The problem here is one of mixed chemistry. The target is the maltose acetyltransferase domain-containing protein from Salinivibrio, and the binder is an antibody Fv with a heavy chain (HC) and a light chain (LC). The site is built largely from helices, on which greasy side chains lie among acidic, basic and amide ones. A binder must bury the greasy patches without stranding the charges around them. All structures and all changes in binding described here are a model's predictions; none has been observed in an experiment.

Target sequence: MTEFEKMQRGLPYCPADQELTLFRYAARRLCQQFNRLDPEDASSLNIVTTKLFAHIGDNVEIDAPFFCHYGMNIGIGSNVSVGPNCTILDGAHVSVGDNVSIGPTLGSIPRAIAYYR

Starting design, HC then LC: VH: EVQLVESGGGLVQPGGSLRLSCAASGFTFSDLYMHWVRQAPGKGLEWVASISTEYSYTSYADSVKGRFTISADTSKNTAYLQMNSLRAEDTAVYYCARDDDDQGYILWAIYLDYWGQGTLVTVSS VL: DIQMTQSPSSLSASVGDRVTITCRASQSINDKSLAWYQQKPGKAPKLLIYSTSTLQSGVPSRFSGSRSGTDFTLTISSLQPEDFATYYCQQSYRLLTLTFGQGTKVELK

Folding the sequences together gives this model.
Amino acid sequence: MTEFEKMQRGLPYCPADQELTLFRYAARRLCQQFNRLDPEDASSLNIVTTKLFAHIGDNVEIDAPFFCHYGMNIGIGSNVSVGPNCTILDGAHVSVGDNVSIGPTLGSIPRAIAYYR
Amino acid sequence: EVQLVESGGGLVQPGGSLRLSCAASGFTFSDLYMHWVRQAPGKGLEWVASISTEYSYTSYADSVKGRFTISADTSKNTAYLQMNSLRAEDTAVYYCARDDDDQGYILWAIYLDYWGQGTLVTVSS
Amino acid sequence: DIQMTQSPSSLSASVGDRVTITCRASQSINDKSLAWYQQKPGKAPKLLIYSTSTLQSGVPSRFSGSRSGTDFTLTISSLQPEDFATYYCQQSYRLLTLTFGQGTKVELK
């Protein structure tokens, strides 16, 4: 069982695994791109968030800066507002439902814990 | 416009070697994401290998691991597939393909928007 | 590794028919990692649908994609003459790794 499969199944896994490390680098670069974009450039912001997250619904506004570990473990519903300085350490699945408002400088920490073996 | 042109196919004996090239144009030279997909006559599509020069990472189908090597020369905007220890079951049209990710940041959720014309490799005695 | 089992391997249909093709993943995968391709004889494949249900630019609205659990479905609501072709699903959930289904040939009845 790969470390990726362990992560997806909520089992203990090693974050130092090369596959997981490369996924985190990819998410970091997308977050950096998002955080450098003009806040009025809605189409570019949407392209980046669509690439970053496992799912993103309609009418989602995320204020920079934003950070996450993988992005691929995050699902975001519709009509969601996220204030600046949000960090999501998505070492496990994280869902943000519809019609949610997340204030500035609020972190989301999943319950699943990564393990080294 | 994005264009992909394969070359280097031909007839080769079992155990022989062949090097395929995929010349790309119409996208940025800072990354080279490239995929090889093959199709045996009358058969389905089979992914062969992928390369990301940005992440210095290569991946291979189990059927070709240890025999095939994918590489790229970003100065020539060209990807290569070195095929060694060829077998009859490697007979196929070989396509190069890539997605529309002009930034090269995506390592999953890959969709092949652009395909070359294919080059035929025949492995026969 | 993630395998994609496609069914049926072939089908015969008439113009105007509703056609359904199924691809089953060997494990749960994310919707974004699933695509469908059309291939006509002697041509390279053409991307039809990505992210399970999003139509590629220029693809007619009679094509649609959906999911139920590990089963992914391509539907052609009213088959047209240009739709007689072979269709493939493809997953890419793992790091720089792709897997195709074995294909479904749609033939004129």
């Amino acid at each position: 069982m790969t470390e990726f499969e362990k992560m997806q199944r909520g089992l203990p896994y090693c974050p130092a695994d090369q596959e997981l490390t490369l996924f985190r680098y990819a998410a970091r670069r997308l977050c950096q791109q998002f955080n450098r974009l003009d806040p009025e450039d809605a189409s570019s912001l949407n392209i980046v968030t669509t690439k970053l997250f496992a799912h993103i619904g309609d009418n989602v506004e995320i204020d920079a800066p934003f950070f996450c570990h993988y992005g691929m473990n995050i699902g975001i519903g519709s009509n969601v507002s996220v204030g600046p300085n949000c960090t999501i350490l998505d070492g496990a699945h994280v869902s943000v439902g519809d019609n949610v408002s997340i204030g500035p400088t609020l972190g989301s920490i999943p319950r699943a814990i990564a393990y080294y073996r | 416009e994005v264009q992909l042109v394969e070359s280097g196919g031909g007839l080769v004996q079992p155990g022989g070697s062949l090097r395929l090239s995929c010349a790309a144009s119409g996208f940025t030279f800072s990354d080279l994401y490239m995929h090889w997909v093959r199709q045996a006559p009358g058969k389905g599509l089979e992914w062969v290998a992928s390369i990301s020069t940005e992440y210095s990472y290569t991946s291979y189908a189990d059927s070709v691991k240890g025999r095939f090597t994918i590489s790229a020369d970003t100065s020539k905007n060209t990807a290569y597939l070195q095929m060694n220890s060829l077998r009859a079951e490697d007979t196929a049209v070989y396509y190069c393909a890539r997605d529309d990710d002009d930034q090269g940041y995506i390592l999953w959720a890959i969709y092949l928007d652009y395909w070359g014309q294919g080059t035929l490799v025949t492995v026969s005695s | 590794d993630i395998q994609m089992t496609q069914s049926p391997s072939s089908l015969s249909a008439s113009v105007g028919d509703r056609v359904t093709i199924t691809c089953r993943a060997s494990q749960s995968i994310n919707d974004k990692s699933l695509a469908w391709y059309q291939q006509k004889p002697g041509k390279a494949p053409k991307l039809l649908i990505y992210s399970t249900s999003t139509l590629q630019s220029g693809v007619p609205s009679r094509f649609s994609g959906s999911r139920s659990g590990t089963d992914f479905t391509l539907t052609i609501s009213s088959l047209q003459p240009e739709d007689f072709a072979t269709y493939y699903c493809q997953q890419s959930y793992r790091l720089l790794t792709l897997t195709f289904g074995q294909g479904t040939k749609v033939e004129l009845k």

Residues are numbered sequentially along each chain, not by an antibody scheme. In the starting model, the heavy chain covers the middle of the site. HC E54 forms a salt bridge with target R29, HC Y55 and HC L107 lie over L22 and A26, HC Y57 covers Q18 and L22, and HC W108 rests on F23 and M72. HC D101 pairs with target K51, against which HC I106 also packs. The light chain holds the edges: LC K32 hydrogen-bonds to the backbone of T50, K51 and F53, LC Y93 meets F4 and Q8, and LC R94 and LC L95 both engage E19.

Variant 1: HC Y57→E/Y105→N

If the binder is given HC Y57→E and HC Y105→N, it will likely bind the target far worse, so the starting design remains the working design. Y57 had packed on target Q18 and L22, and Y105 on R29 and L30. The model finds no reliable placement for the variant, so its new contacts cannot be read. A plausible reason is that both changes replace a broad aromatic ring with a smaller polar or charged group beside greasy target residues. The pair does not show which change matters more.

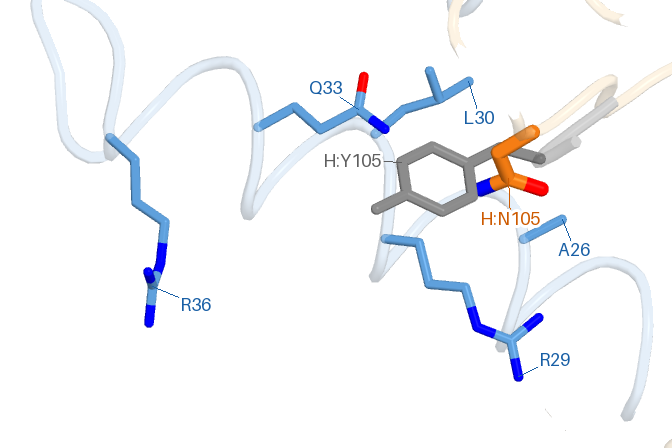
HC Y105→N near target A26, R29, L30, Q33 and R36, with the old side chain in gray, the new one in orange and the target's residues in blue. Dashes in these pictures mark polar contacts in a single prediction; the text goes by what most predictions agree on, which may be fewer bonds.

Variant 2: LC K32→L

Once LC K32→L is made, the interaction with the target is predicted to be severely undermined, and the change is not kept. The lysine side chain had hydrogen-bonded to the backbone of target T50, K51 and F53 while lying against A54. Leucine is of moderate size and greasy, but it cannot form hydrogen bonds through its side chain, which probably accounts for the loss. The variant's own pose is too uncertain to describe.

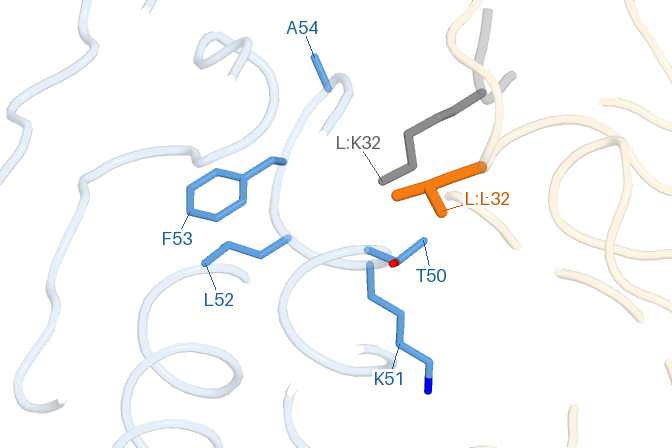
LC K32→L beside target T50, K51, L52, F53 and A54.

Variant 3: HC W108→S

Against the target, the HC W108→S form is expected to perform far worse than the working design, which stands unchanged. W108 had covered target F23 and M72, two large greasy side chains. Serine is small and polar, so it likely leaves most of that surface uncovered. Here too the model does not settle on a dependable arrangement.

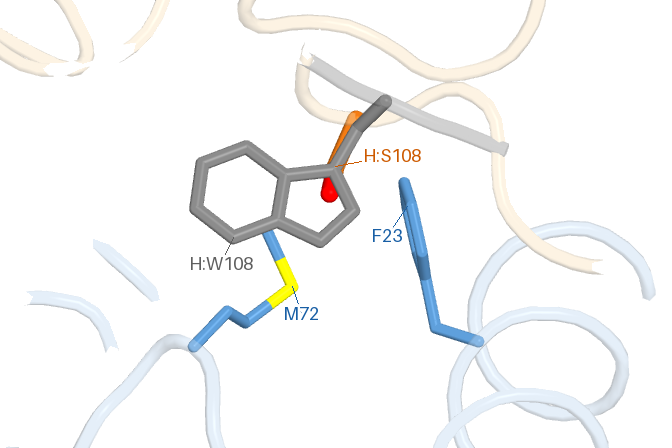
HC W108→S near target F23 and M72, with the variant laid onto the earlier design's pose.

Variant 4: LC K32→Y/R94→Q

If the binder is given LC K32→Y and LC R94→Q, it will likely bind the target far worse, and neither change is carried forward. K32 had supplied the hydrogen bonds to the backbone around target T50 to F53; R94 had packed on T2 and F4 and formed a salt bridge with E19. Both changes remove a positive charge, and glutamine cannot restore the salt bridge, a likely contribution to the loss. The two effects cannot be separated, and no trustworthy pose shows what replaces the old contacts.

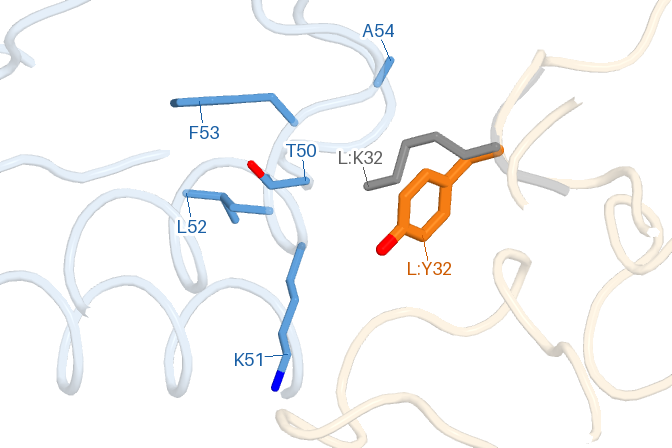
LC K32→Y near target T50, K51, L52, F53 and A54, with the variant laid onto the earlier design's pose.

Variant 5: HC I106→E/LC L95→Y

Once HC I106→E and LC L95→Y are made together, the interaction with the target is predicted to be badly undermined; the working design is retained. I106 had packed on target K51. L95 had lain against E19, L22 and F23, while its backbone hydrogen-bonded to E19. A glutamate near K51 might look attractive on charge alone, so the bulkier tyrosine at position 95 may be at fault, but the pair cannot settle this and the variant's placement is unclear.

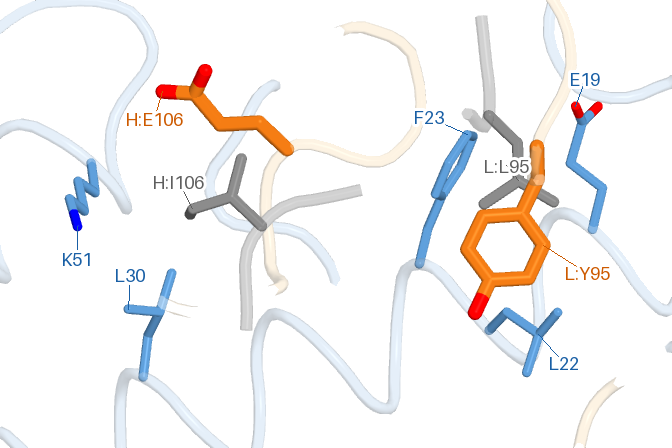
LC L95→Y and HC I106→E near target E19, L22, F23, L30 and K51.

Variant 6: HC Y57→S

Against the target, the HC Y57→S form is predicted to perform far worse than the working design, and the tyrosine is kept. This variant tests position 57 by itself. The tyrosine had covered target Q18 and L22; serine keeps a hydroxyl but loses the ring, which suggests that the aromatic surface matters here. No firm pose emerges for the variant.

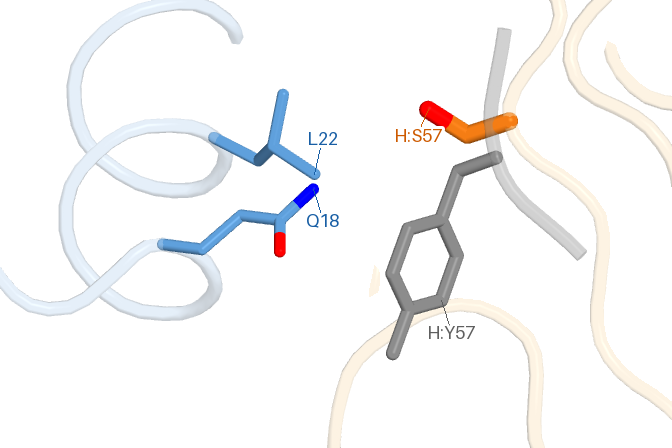
HC Y57→S near target Q18 and L22.

Variant 7: LC Y93→I/L95→Q

If the binder is given LC Y93→I and LC L95→Q, it will likely bind the target far worse, so both original residues stay. Y93 had packed on target F4 and Q8 and hydrogen-bonded to Q8, while L95 had covered E19, L22 and F23. Isoleucine has neither ring nor hydroxyl, and glutamine puts a polar group against greasy neighbors; either could explain the loss. The model offers no dependable view of the new contacts.

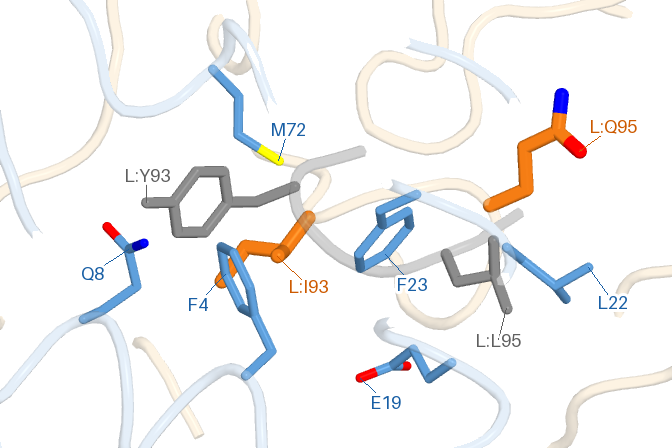
LC L95→Q and LC Y93→I near target F4, Q8, E19, L22, F23 and M72.

Variant 8: LC D31→E

Once LC D31→E is made, the interaction with the target is predicted to be strengthened, and this variant becomes the working design. D31 had no steady contact with the target, whereas E31 hydrogen-bonds to target H55. The glutamate keeps the negative charge on a longer side chain, which probably lets it reach the histidine. Elsewhere, LC Y93 now also packs on M72, while LC K32 loses its hydrogen bond to the backbone of K51.

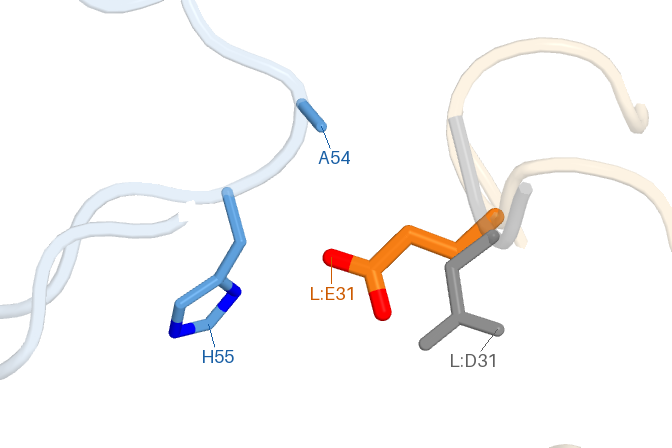
LC D31→E near target A54 and H55.

Variant 9: LC Y93→V/R94→K

Against the target, the LC Y93→V/R94→K form is expected to perform far worse than the working design, which keeps its tyrosine and arginine. Y93 had packed on target F4 and M72 and hydrogen-bonded to Q8; V93 makes only slight contact with F4. R94 had packed on F4 and paired with E19; K94 keeps the positive charge but hardly meets E19. Loss of the ring and hydroxyl at position 93 is one likely cause. HC Y57 also loses its contact with Q18, and HC D101 its salt bridge with K51, so the damage reaches beyond the changed residues.

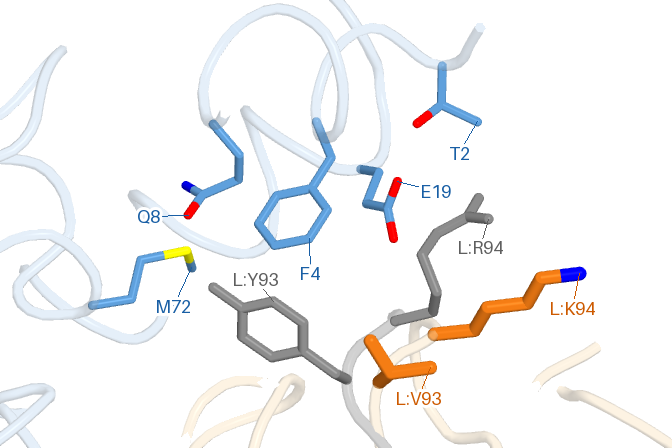
LC R94→K and LC Y93→V near target T2, F4, Q8, E19 and M72.

Variant 10: HC Y55→F/I106→V

If the binder is given HC Y55→F and HC I106→V, it will likely bind the target better, and both changes enter the working design. Y55 had packed on target L22, Y25, A26 and R29; F55 keeps all but L22. V106, like I106, packs on K51. Both changes are conservative, trimming a hydroxyl and a methylene while preserving greasy character. LC K32 also regains its hydrogen bond to the backbone of K51 and its packing on A54, which may contribute to the gain. How much each change contributes is unknown.

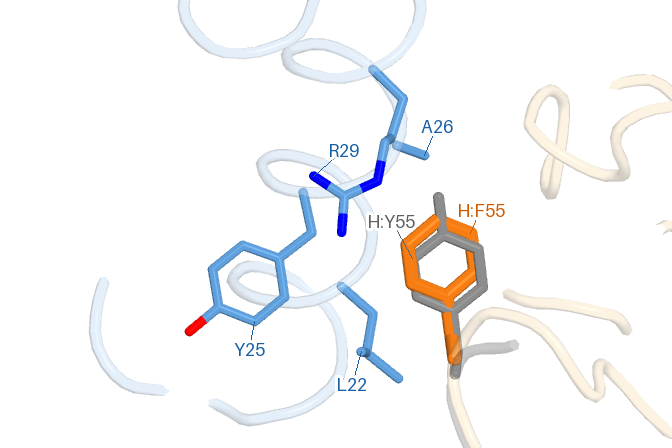
HC Y55→F near target L22, Y25, A26 and R29.

Variant 11: HC F55→Y/L107→P

Once HC F55→Y and HC L107→P are made, the interaction with the target is predicted to be severely undermined, and the phenylalanine and leucine remain. Y55 regains packing on target L22, and P107 touches F23 as well as A26, where L107 had touched A26 alone. HC E54, Q103 and G104 gain contacts too. Against this, HC Y105 loses R29 and L30, and LC K32 loses its hydrogen bond to the K51 backbone. Proline's rigidity may disturb the loop, but the contact changes alone do not explain so large a loss.

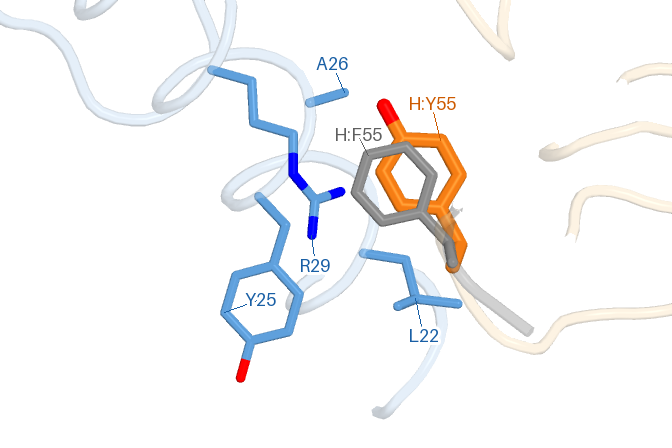
HC F55→Y near target L22, Y25, A26 and R29.

Variant 12: HC Q103→H/LC I29→V

Against the target, the HC Q103→H/LC I29→V form is predicted to perform about on a par with the working design, which is left as it was. Q103 had hydrogen-bonded to target Q33; H103 only grazes K51. Position 29 has no steady target contact with either residue. HC D101 loses its salt bridge with K51, but HC E54 gains packing on R29 and the backbone of HC D102 hydrogen-bonds to K51. These gains may offset the losses.

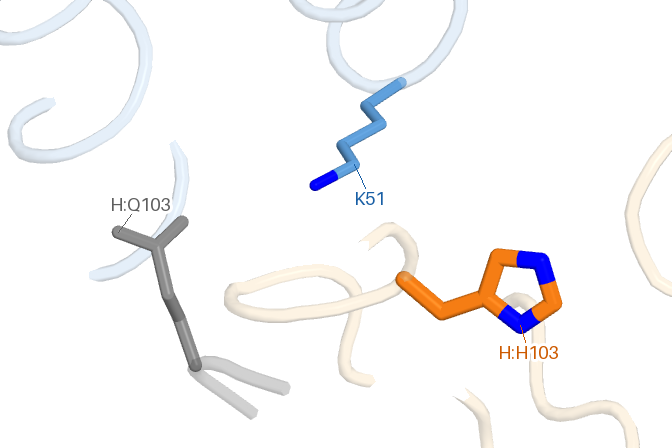
HC Q103→H near target K51, with the old binder laid onto the new pose.

Variant 13: HC G104→D/W108→G

If the binder is given HC G104→D and HC W108→G, it will likely bind the target far worse, and neither change is adopted. G104 had no steady target contact, while W108 had packed on target F23 and M72. Glycine has no side chain to cover those residues, a probable source of the loss, although the aspartate's share is unknown. The new arrangement cannot be read with confidence.

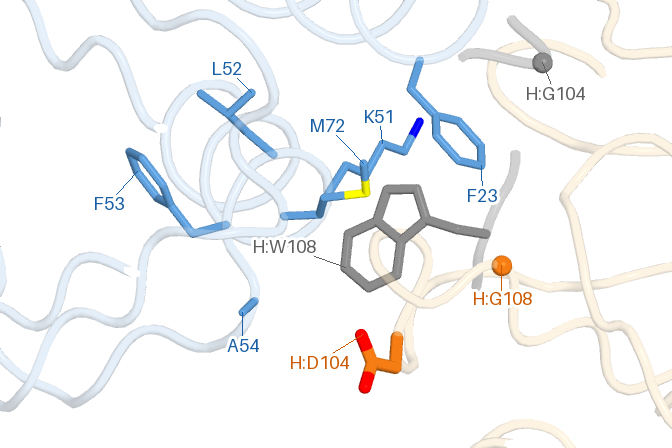
HC W108→G and HC G104→D near target F23, K51, L52, F53, A54 and M72.

Variant 14: HC L107→V/LC R94→T

Once HC L107→V and LC R94→T are made, the interaction with the target is predicted to be greatly undermined; the working design continues unchanged. L107 had packed on target A26, and R94 had formed a salt bridge with E19. Valine remains greasy though smaller, whereas threonine has no charge with which to answer E19, so the second change may be the costlier. The pairing leaves that unproven, and the variant has no reliable pose.

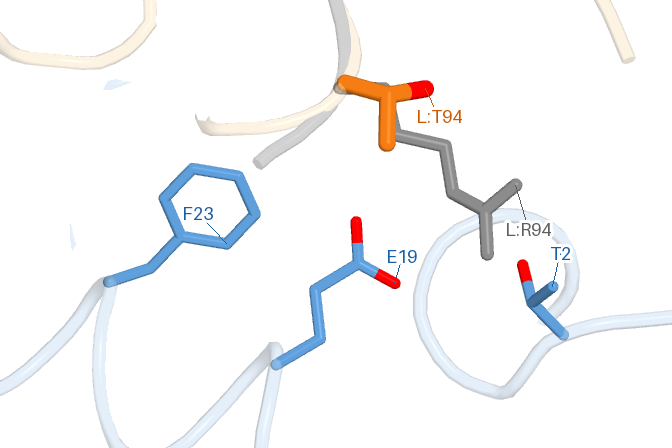
LC R94→T near target T2, E19 and F23, with the variant laid onto the earlier design's pose.

Variant 15: HC L107→G/LC Y93→W

Against the target, the HC L107→G/LC Y93→W form is expected to perform worse than the working design, and is set aside. W93 still packs on target F4 and Q8 and adds M72, but the hydrogen bond to Q8 is gone. G107 gives up the leucine's packing on A26 for faint contact with L30 and K51. HC D100 gains a salt bridge with K51, HC E54 packs on R29, and HC Y105 moves from R29 and L30 to S44; HC V106 leaves K51. Lost greasy surface at position 107 is a likely factor, though not an isolated one.

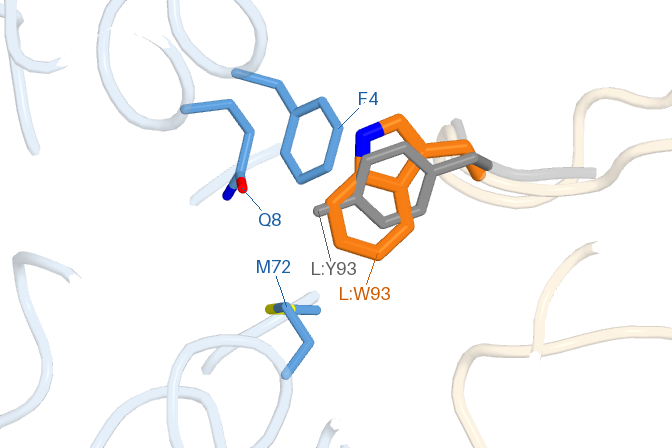
LC Y93→W near target F4, Q8 and M72.

Variant 16: HC Y57→L

If the binder is given HC Y57→L, it will likely bind the target far worse, so the tyrosine again stays. Both residues pack on target L22, and the listed contacts therefore do not explain the result. Leucine is greasy but has neither aromatic ring nor hydroxyl, which suggests that greasiness alone is not enough here.

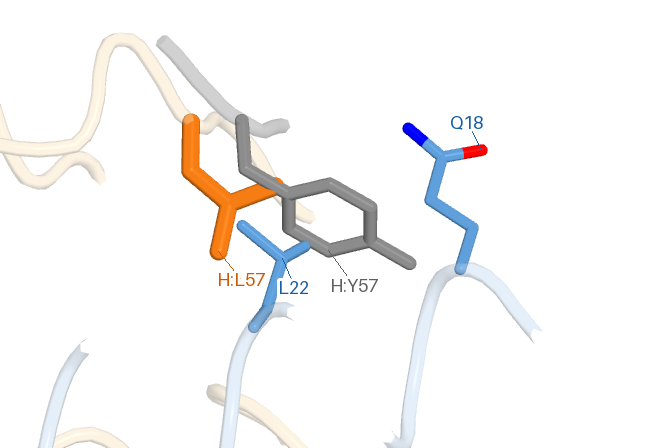
HC Y57→L near target Q18 and L22.

Variant 17: HC S56→D/D101→Q

Once HC S56→D and HC D101→Q are made, the interaction with the target is predicted to be strengthened, and both changes are carried forward. Position 56 has no steady target contact before or after. D101 had formed a salt bridge with target K51, which Q101 hardly touches, but HC D100 now forms that salt bridge instead. The backbone of HC D102 also hydrogen-bonds to K51, and HC E54 packs on R29, while HC Y105 leaves R29 and L30. Retaining an acidic partner for K51 probably softens the loss of D101; the separate contributions remain unknown.

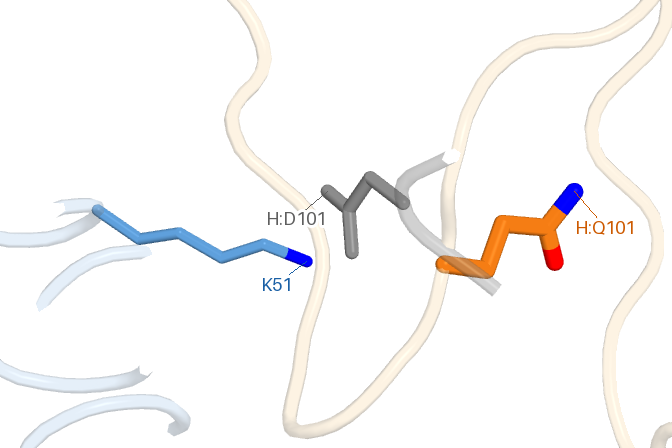
HC D101→Q near target K51.

The last variant is the best design overall, and it is predicted to bind far better than the starting design. It carries LC D31→E and HC Y55→F, S56→D, D101→Q and I106→V.

Final design, HC then LC: VH: EVQLVESGGGLVQPGGSLRLSCAASGFTFSDLYMHWVRQAPGKGLEWVASISTEFDYTSYADSVKGRFTISADTSKNTAYLQMNSLRAEDTAVYYCARDDQDQGYVLWAIYLDYWGQGTLVTVSS VL: DIQMTQSPSSLSASVGDRVTITCRASQSINEKSLAWYQQKPGKAPKLLIYSTSTLQSGVPSRFSGSRSGTDFTLTISSLQPEDFATYYCQQSYRLLTLTFGQGTKVELK

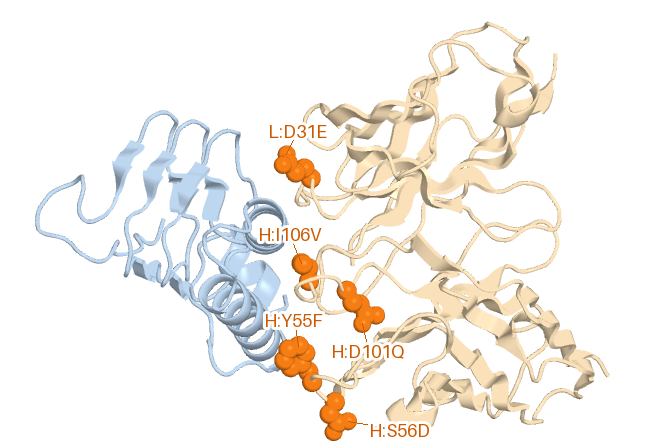
The whole final complex, with the target in pale blue, the binder in pale orange and the side chains that differ from the starting design shown as orange spheres.

What this target wants from a binder

The predictions favor greasy and aromatic cover over the middle of the site, with polar and charged groups placed where the target can answer them. The clearest case is HC 57, where tyrosine is favored over serine and leucine, each tested alone; a small or merely greasy residue should be avoided. HC 108 calls for a large aromatic over target F23 and M72, since serine alone is predicted to be very costly. At HC 55, phenylalanine serves well, and at HC 106 valine does, though they arrived together. Leucine is the safest choice at HC 107: proline, valine and glycine all appear in weaker variants, but always beside another change.

On the light chain, position 32 favors lysine for its hydrogen bonds to the target backbone, and leucine alone fails to replace it. Glutamate at position 31 is favored for reaching H55. Tyrosine at 93, arginine at 94 and leucine at 95 look worth keeping, with E19 as the partner for the arginine, but their replacements were tested only in combinations.

Target K51 favors a nearby acidic residue, and either HC D100 or HC D101 can apparently fill that role. HC 103 seems more tolerant, as histidine there changes little.